# Designing a minibinder against a DUF2750 protein

The target is a DUF2750 domain-containing protein from Sphingobacterium.

Target sequence: MGSLTKYVSNDRPEFAVLIEDDDKVCYAYLLNEEKEDKIVGDIWLYNSVPTPMEPEWHKKENLPFLNPAEFVKENLKPFEASSPVVVTWDFGEETVANIFLASRLIAKLTEGSCPGWSSLVTKDGPLALKL

Starting binder sequence: QYEEGGISLSEYLAKYGMSEEERKKLLELLEEIKEYLKKSKHEKAEKYIEYTETFMEFVEDESNNPSKGAADRLFDYFVDLLIKNIN

Predicted structure:
């Protein structure tokens, strides 16, 4: 049983963060509802199951892809993963969504960030860039 | 700075899910990769054929209907993995 939660900006309601958690892995998407292709950025947030040592392409149930140990700096504790999400917005030259979990900045997204930036990775990877 | 709310699976599929056309296009790309691998003499080719088939099964399962963004990200990562291991 998973969740789909949308965090709509009050000031610029065409922008939202959509968080998809399938109880195995959690991803966030930056939405711009004014675009035809509405998902304009994406980022891996965390694995909800033990982090694998290698990419797990050999079984269907291992998709969507868990971020493997090469890139993962740390796993969230269960209480952190269940903490309320907080999204803040910066509307300057570019729109920035900042995603906090357990009072930690864990991700940033901008339009065109595919992927965005994470504080939970040790180096740049295909699912997240290093903050 | 934001309004929080859950969205239904129906709203998710209508607004953010892969369309049937997008799903078909992705499956066509995966089939091309599989055909390329079948002609390859590389020692890892059979392994990556299996991985390609697993990804196709994931995409074909309508209950999984990933968002366009998620699907594109997974495809790009898969291609990068192939390049590193076949070339």
């Amino acid at each position: 049983m998973g969740s789909l939660t949308k965090y709509v900006s009050n000031d610029r309601p065409e922008f939202a963060v959509l968080i998809e958690d399938d109880d195995k892995v959690c991803y966030a998407y930056l939405l711009n509802e004014e675009k035809e292709d509405k998902i304009v950025g994406d980022i891996w947030l965390y694995n909800s199951v033990p982090t694998p040592m290698e990419p797990e392409w050999h079984k269907k149930e291992n998709l969507p892809f868990l971020n493997p140990a090469e890139f993962v700096k740390e796993n969230l504790k269960p209480f952190e993963a269940s903490s309320p999400v907080v999204v803040t917005w910066d509307f300057g030259e570019e729109t920035v969504a900042n995603i906090f979990l357990a009072s930690r900045l864990i991700a940033k997204l901008t339009e065109g960030s595919c992927p965005g930036w994470s504080s939970l990775v040790t180096k740049d990877g295909p699912l997240a860039l290093k903050l | 700075q934001y309004e929080e709310g859950g969205i239904s699976l129906s709203e998710y599929l209508a607004k953010y899910g892969m369309s049937e056309e997008e799903r078909k296009k992705l499956l066509e790309l995966l089939e091309e990769i599989k055909e390329y691998l079948k002609k390859s003499k590389h020692e890892k080719a059979e392994k990556y054929i299996e991985y390609t088939e697993t990804f196709m099964e994931f995409v074909e399962d309508e209950s999984n209907n990933p968002s366009k963004g998620a699907a594109d990200r997974l495809f790009d990562y898969f291609v990068d993995l192939l390049i590193k291991n076949i070339n």

All structures here are computed, not measured, as is every verdict on whether a substitution strengthens, weakens or maintains binding.

## Trial 1: F55M and L74F

Q: Binder F55, in helix 3, rests on target W57, while binder L74, in helix 4, lies against target P64 and F65. What do F55M and L74F do together?

A: Predicted affinity falls relative to the starting design, and the variant cannot be placed reliably on the target. Both positions remain hydrophobic, so shape may matter here, though either substitution could be responsible.

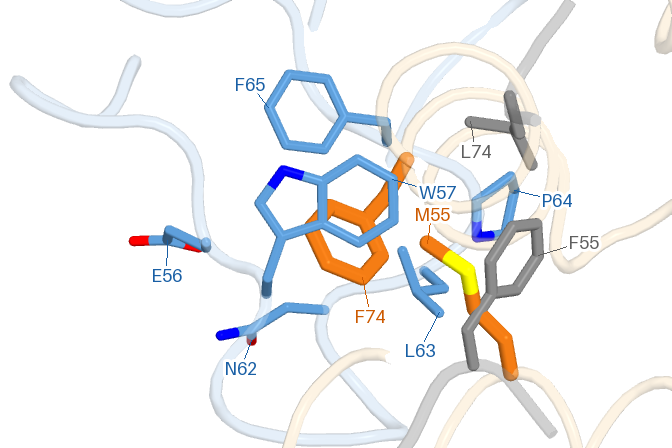
F55M and L74F near target W57, P64 and F65, overlaid on the earlier pose, with old side chains gray, new ones orange and target residues blue. In every panel, a dashed line is a polar contact in that particular model; the discussion ignores those that don't recur across predictions.

## Trial 2: I7N and L81A

Q: Binder I7, in a loop, touches target L4, K6 and L18 and makes a backbone hydrogen bond with that L4. Binder L81, in helix 4, meets target W57. How do I7N and L81A fare?

A: The pair is expected to reduce affinity, and no dependable binding mode emerges. Each substitution removes nonpolar surface from a different patch, so both are plausible causes.

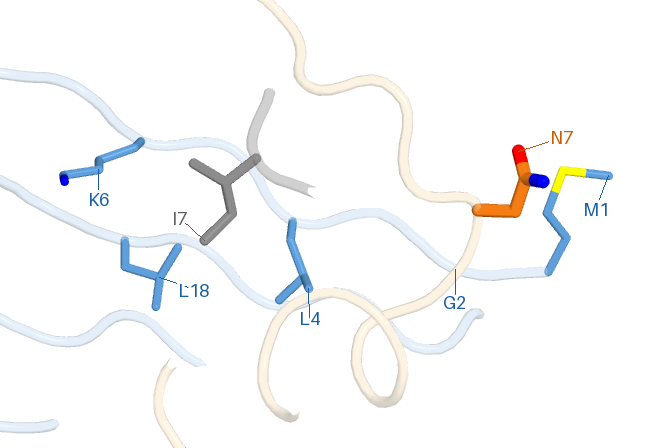
I7N near target L4, K6 and L18, overlaid on the earlier pose.

## Trial 3: T54V

Q: Binder T54, in helix 3, contacts target K60. What follows from T54V, which trades a hydroxyl for a methyl group?

A: Predicted affinity is about the same, and the substitution is not kept. Valine reaches target H58 as well as K60, but contacts shift elsewhere, and binder Q1 loses its hydrogen bonds to target N10 and W89. The similar shapes of threonine and valine probably explain the tolerance.

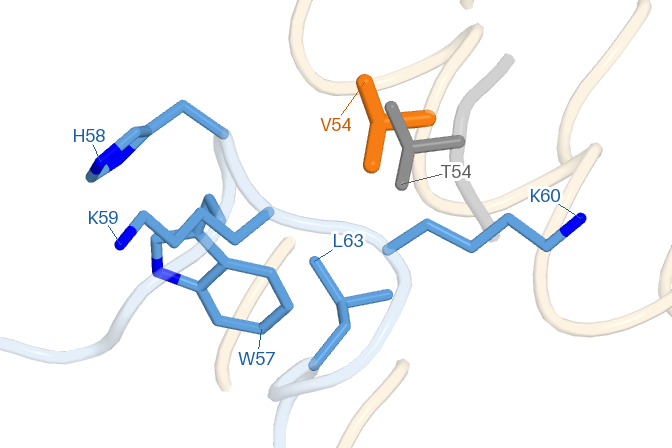
T54V beside target H58, K59 and K60.

## Trial 4: Y2L

Q: In the binder's strand, Y2 lies against target Y7, V86 and V87 and hydrogen-bonds to the backbone of target V85. What is the effect of Y2L?

A: It comes out behind in the prediction, with its position on the target uncertain. Leucine offers neither a flat ring nor a hydroxyl, and this site may use both.

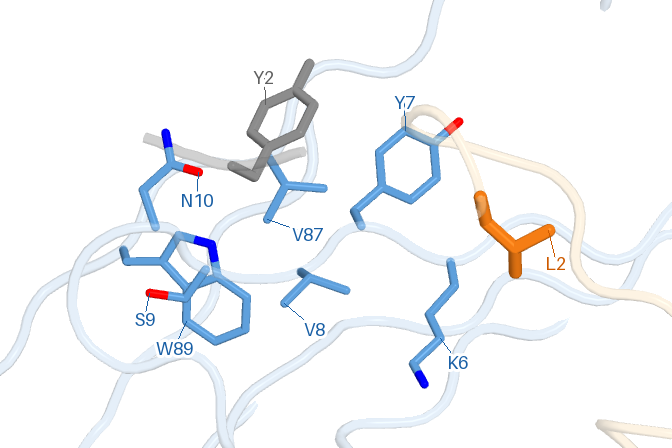
Y2L near target Y7, V87 and W89, overlaid on the earlier pose.

## Trial 5: E4Q

Q: Binder E4, in the same strand, touches target T5 and Y7. What happens when E4Q removes its charge?

A: Computed affinity is essentially unchanged, so the starting design stays the best so far. Glutamine keeps both contacts and adds a hydrogen bond to target Y7, while binder Y2 loses its bond to target V85. The negative charge appears dispensable.

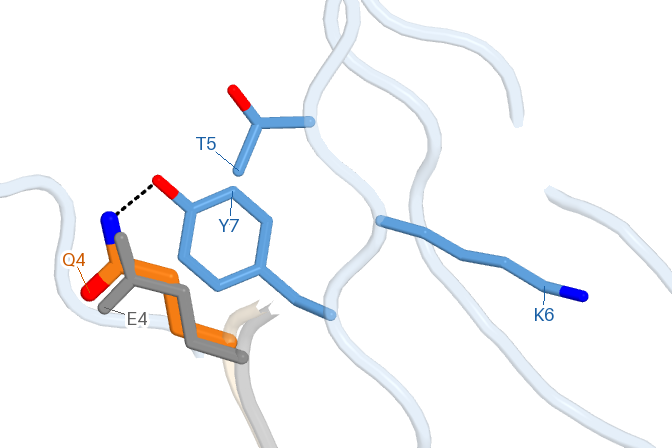
E4Q beside target T5, K6 and Y7.

## Trial 6: Y12L

Q: Binder Y12, in helix 1, covers target L4 and L18. How does Y12L compare?

A: Predicted affinity decreases, and the model finds no convincing arrangement for the complex. Leucine is nonpolar, but it may be too short to cover the two target leucines as an aromatic ring does.

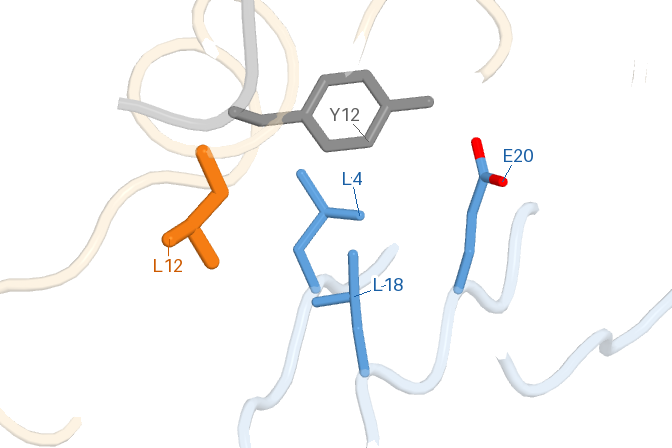
Y12L near target L4, L18 and E20, overlaid on the earlier pose.

## Trial 7: Y2N and G5R

Q: Binder Y2 contacts target Y7 and V85 through V87, and binder G5 pairs its backbone with that of target K6. What do Y2N and G5R do to this strand?

A: The combination is computed to be unfavorable, leaving no trustworthy pose. Losing the tyrosine could be enough, given Y2L. Arginine might also crowd or repel target K6, but its own effect is not isolated.

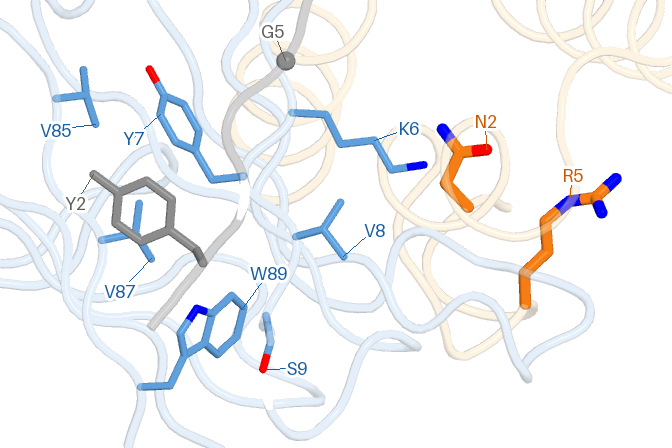
Y2N and G5R near target K6, Y7, V85 and V87, overlaid on the earlier pose.

## Trial 8: E4R and L74P

Q: Binder E4 meets target T5 and Y7, and binder L74 meets target P64 and F65. What comes of E4R with L74P?

A: Predicted affinity falls, and the binding geometry is unresolved. Proline lacks the backbone NH that a helix uses for hydrogen bonding, so it may distort helix 4. The charge reversal in the strand could also contribute.

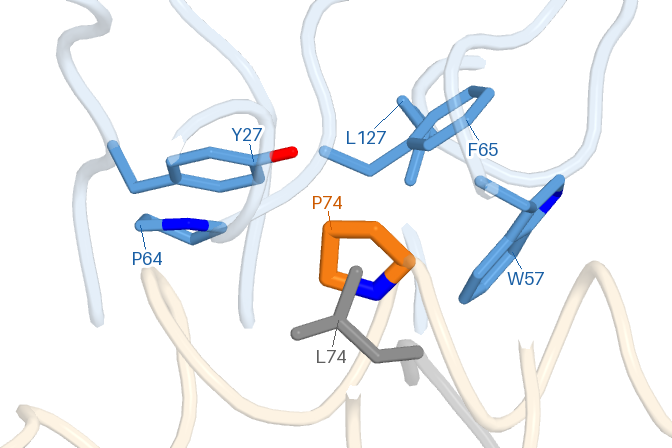
L74P near target W57, P64 and F65, overlaid on the earlier pose.

## Trial 9: F55L and F78L

Q: Binder F55 and F78 approach target W57 from helices 3 and 4. How does the design respond to F55L and F78L?

A: These substitutions are expected to reduce affinity, and the variant docks without confidence. Smaller side chains may enclose the tryptophan less well or loosen the packing between the helices. Their separate effects are unknown.

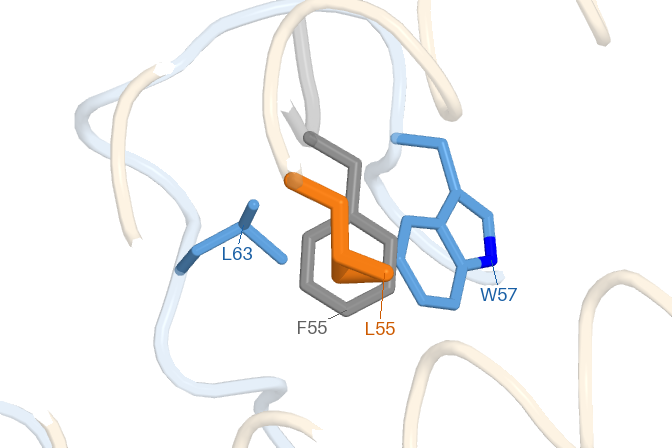
F55L near target W57 and L63, overlaid on the earlier pose.

## Trial 10: K15W

Q: Binder K15, in helix 1, sits near target K6, another positive charge. What does K15W do?

A: The variant comes out behind in the prediction and has no well-defined placement. Removing the like charge might have seemed helpful, and the contacts do not explain the loss.

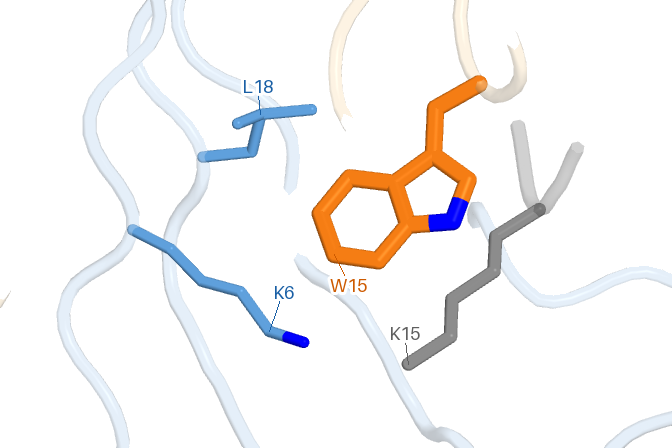
K15W near target K6 and L18, overlaid on the earlier pose.

## Trial 11: K15Q

Q: With binder K15 still close to target K6, what about K15Q, which introduces a neutral, polar side chain?

A: Predicted affinity decreases here too, without a reliable pose. Tryptophan's bulk therefore cannot explain both results. Lysine may support the binder's own helix or overall charge in a way the interface contacts do not reveal.

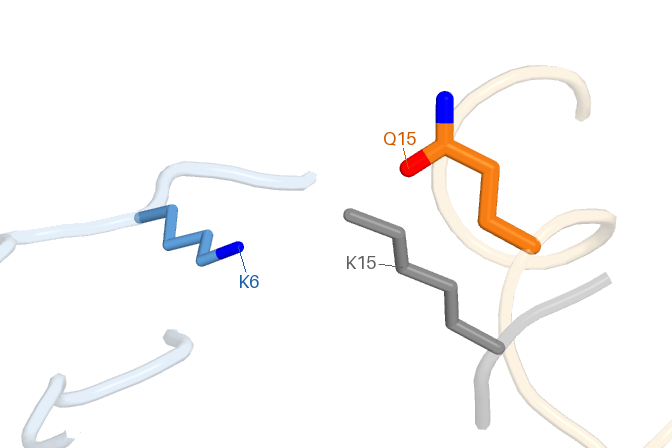
K15Q near target K6, overlaid on the earlier pose.

## Trial 12: E3L and E4N

Q: Binder E3 makes a backbone hydrogen bond with target V8, and binder E4 leans on target T5 and Y7. What is the outcome of E3L with E4N?

A: Together they are computed to be unfavorable, and the model cannot settle on a bound structure. Leucine could in principle keep the backbone bond, whereas asparagine is shorter than glutamate and less suited to strands. Neither can be singled out.

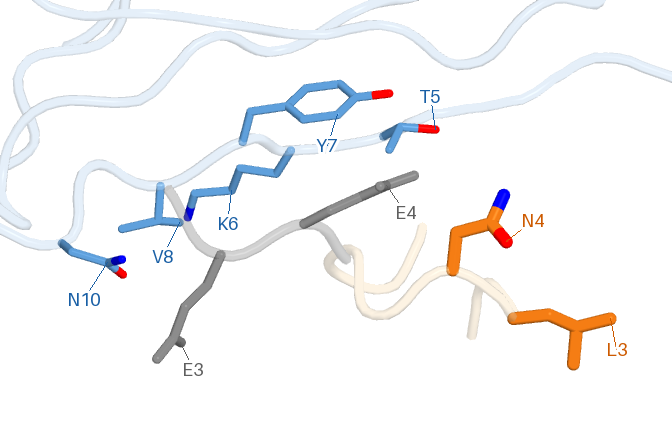
E3L and E4N near target T5, Y7 and V8, overlaid on the earlier pose.

## Trial 13: G69V and L81T

Q: In helix 4, binder G69 only grazes target I39 and D42, while binder L81 contacts target W57. What do G69V and L81T bring?

A: Predicted affinity holds about level, and neither is carried forward. Valine now sits against target I39 and D42, and threonine still reaches target W57. Among other shifts, binder Y77 picks up target P55, while binder D61 loses its salt bridge to target K60. Gains and losses may cancel.

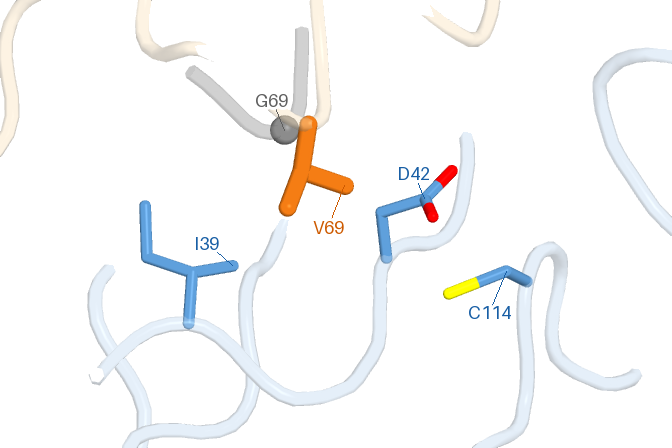
G69V beside target I39, D42 and C114.

## Trial 14: R73P

Q: Binder R73, in helix 4, forms a salt bridge with target D42, hydrogen-bonds to the backbone of target C114, and touches that residue and target L127. How does R73P fare?

A: It is expected to reduce affinity, and no credible pose remains. Proline cannot supply arginine's charge or side-chain hydrogen bonds, and it may also kink the helix.

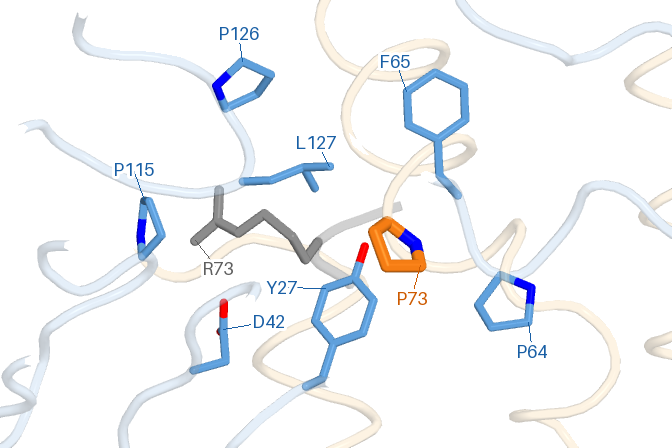
R73P near target D42, P126 and L127, overlaid on the earlier pose.

## Trial 15: Y51I

Q: Binder Y51, in helix 3, lies against target W57 and H58. What follows from Y51I?

A: Predicted affinity falls, with the binder's placement in doubt. A short, branched side chain probably fits these two target rings less well than tyrosine's broad face.

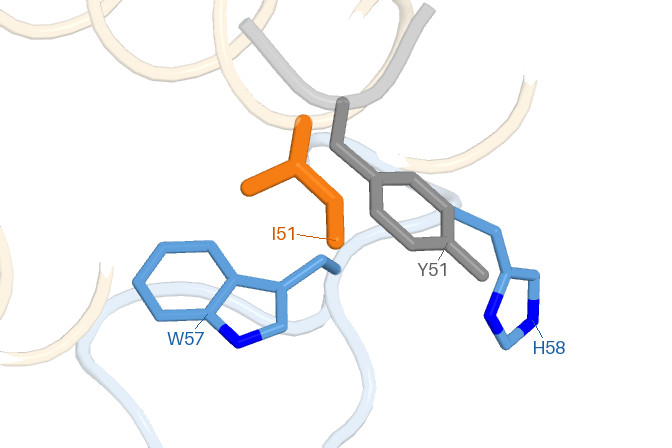
Y51I near target W57 and H58, overlaid on the earlier pose.

## Trial 16: E4D

Q: Binder E4 contacts target T5 and Y7. What happens when E4D keeps the charge and shortens the side chain?

A: The substitution is computed to be unfavorable, and the resulting pose is unreliable. Since glutamine is tolerated, reach or strand preference seems to matter more than charge. Aspartate falls short on both.

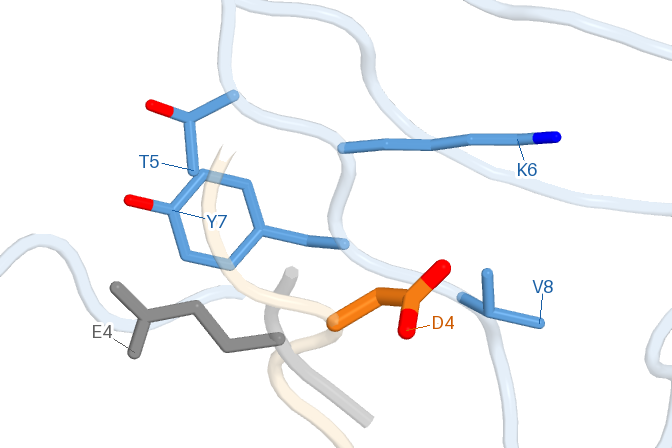
E4D near target T5, K6 and Y7.

## Trial 17: E4Q and F58L

Q: Binder E4 touches target T5 and Y7, and binder F58, in helix 3, rests on target L63 and P64. How does E4Q fare alongside F58L?

A: The pair comes out behind in the prediction, with no firm binding mode. E4Q alone makes little difference, which points to F58L. Leucine probably fills this nonpolar patch less completely than phenylalanine.

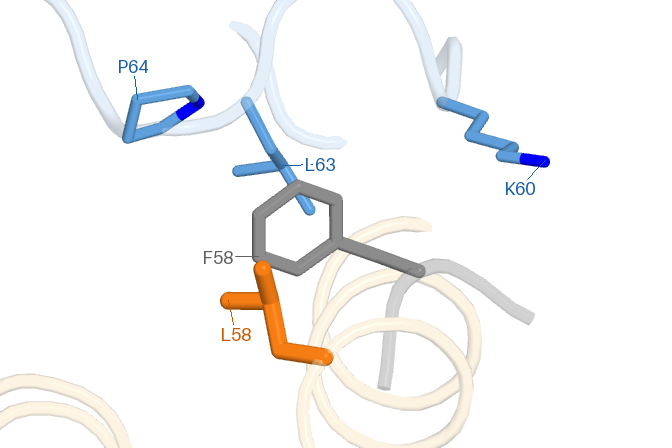
F58L near target K60, L63 and P64, overlaid on the earlier pose.

## Trial 18: A70K

Q: Binder A70, in helix 4, touches target Y29. What does the longer, charged side chain of A70K do?

A: Predicted affinity rises by a large margin, making this the best design so far. Lysine forms a salt bridge with target D22 and lies against target E20, Y27 and F65. Its hydrocarbon stem likely suits the aromatic rings, while its positive tip complements an acidic patch beyond alanine's reach. Elsewhere, binder Y12 gains contact with target E20, binder L74 meets target L63, and binder R73 hydrogen-bonds to the backbone of target P126.

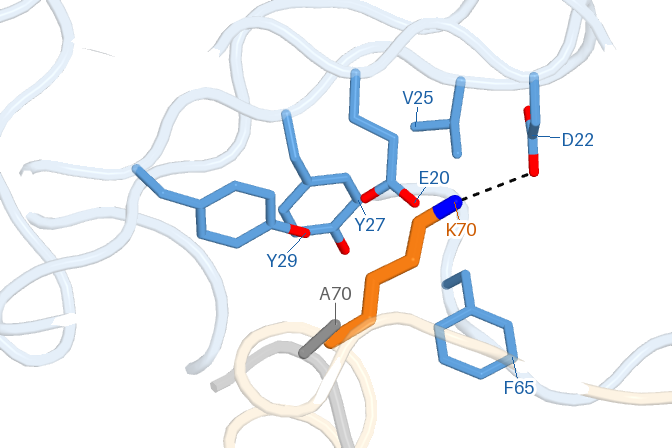
A70K among target E20, D22, Y27, Y29 and F65.

## Trial 19: Y12F and T54V

Q: In the design carrying A70K, binder Y12 touches target L4 and E20 and hydrogen-bonds to the latter. Binder T54 contacts target H58, K59 and K60. What happens when Y12F and T54V each remove a hydroxyl?

A: The pair is expected to enhance affinity, and both are kept. Phenylalanine gives up the hydrogen bond but touches target L18 as well as L4 and E20, while valine retains threonine's neighbors. The ring may settle better onto the leucines. T54V makes little difference in the starting design, but neither substitution is tried alone alongside A70K, so the credit cannot be divided.

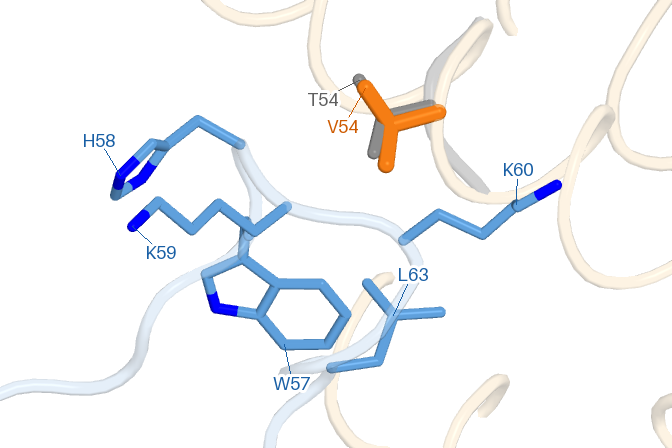
T54V beside target H58, K59 and K60.

## What this target wants from a binder

The best design overall carries Y12F, T54V and A70K. Its predicted affinity is far above that of the starting design, and its interface is modelled with confidence.

Final binder sequence: QYEEGGISLSEFLAKYGMSEEERKKLLELLEEIKEYLKKSKHEKAEKYIEYTEVFMEFVEDESNNPSKGKADRLFDYFVDLLIKNIN

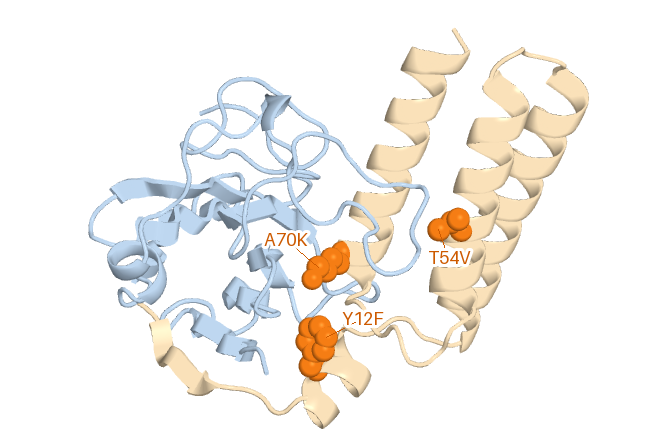
The final complex, with the target pale blue, the binder pale orange and side chains that differ from the start as orange spheres.

The predictions favor a binder whose first residues pair through their backbone with the target's stretch from L4 to N10. Within the binder, they favor tyrosine at position 2, glutamate or glutamine at 4, and an aromatic ring at 12 over target L4 and L18. Binder I7 and Y16 also cover target L18, though neither is tested alone.

Around target W57 and the nearby L63, P64 and F65, the predictions favor retaining the binder's large hydrophobic side chains. The evidence is most direct for Y51 and F58. Binder F55, L74 and F78 are changed only in pairs, and Y77 is untested. Binder position 54 accepts threonine or valine.

Long, positive side chains suit helix 4, with binder K70 reaching target D22 and binder R73 reaching target D42. Lysine at 70 gives the clearest predicted gain.

The predictions argue against trading the binder's interface rings for smaller aliphatic groups, shortening position 4 to aspartate, or putting proline into helix 4. They also favor keeping binder K15 over tryptophan or glutamine, despite the like charge of target K6 nearby.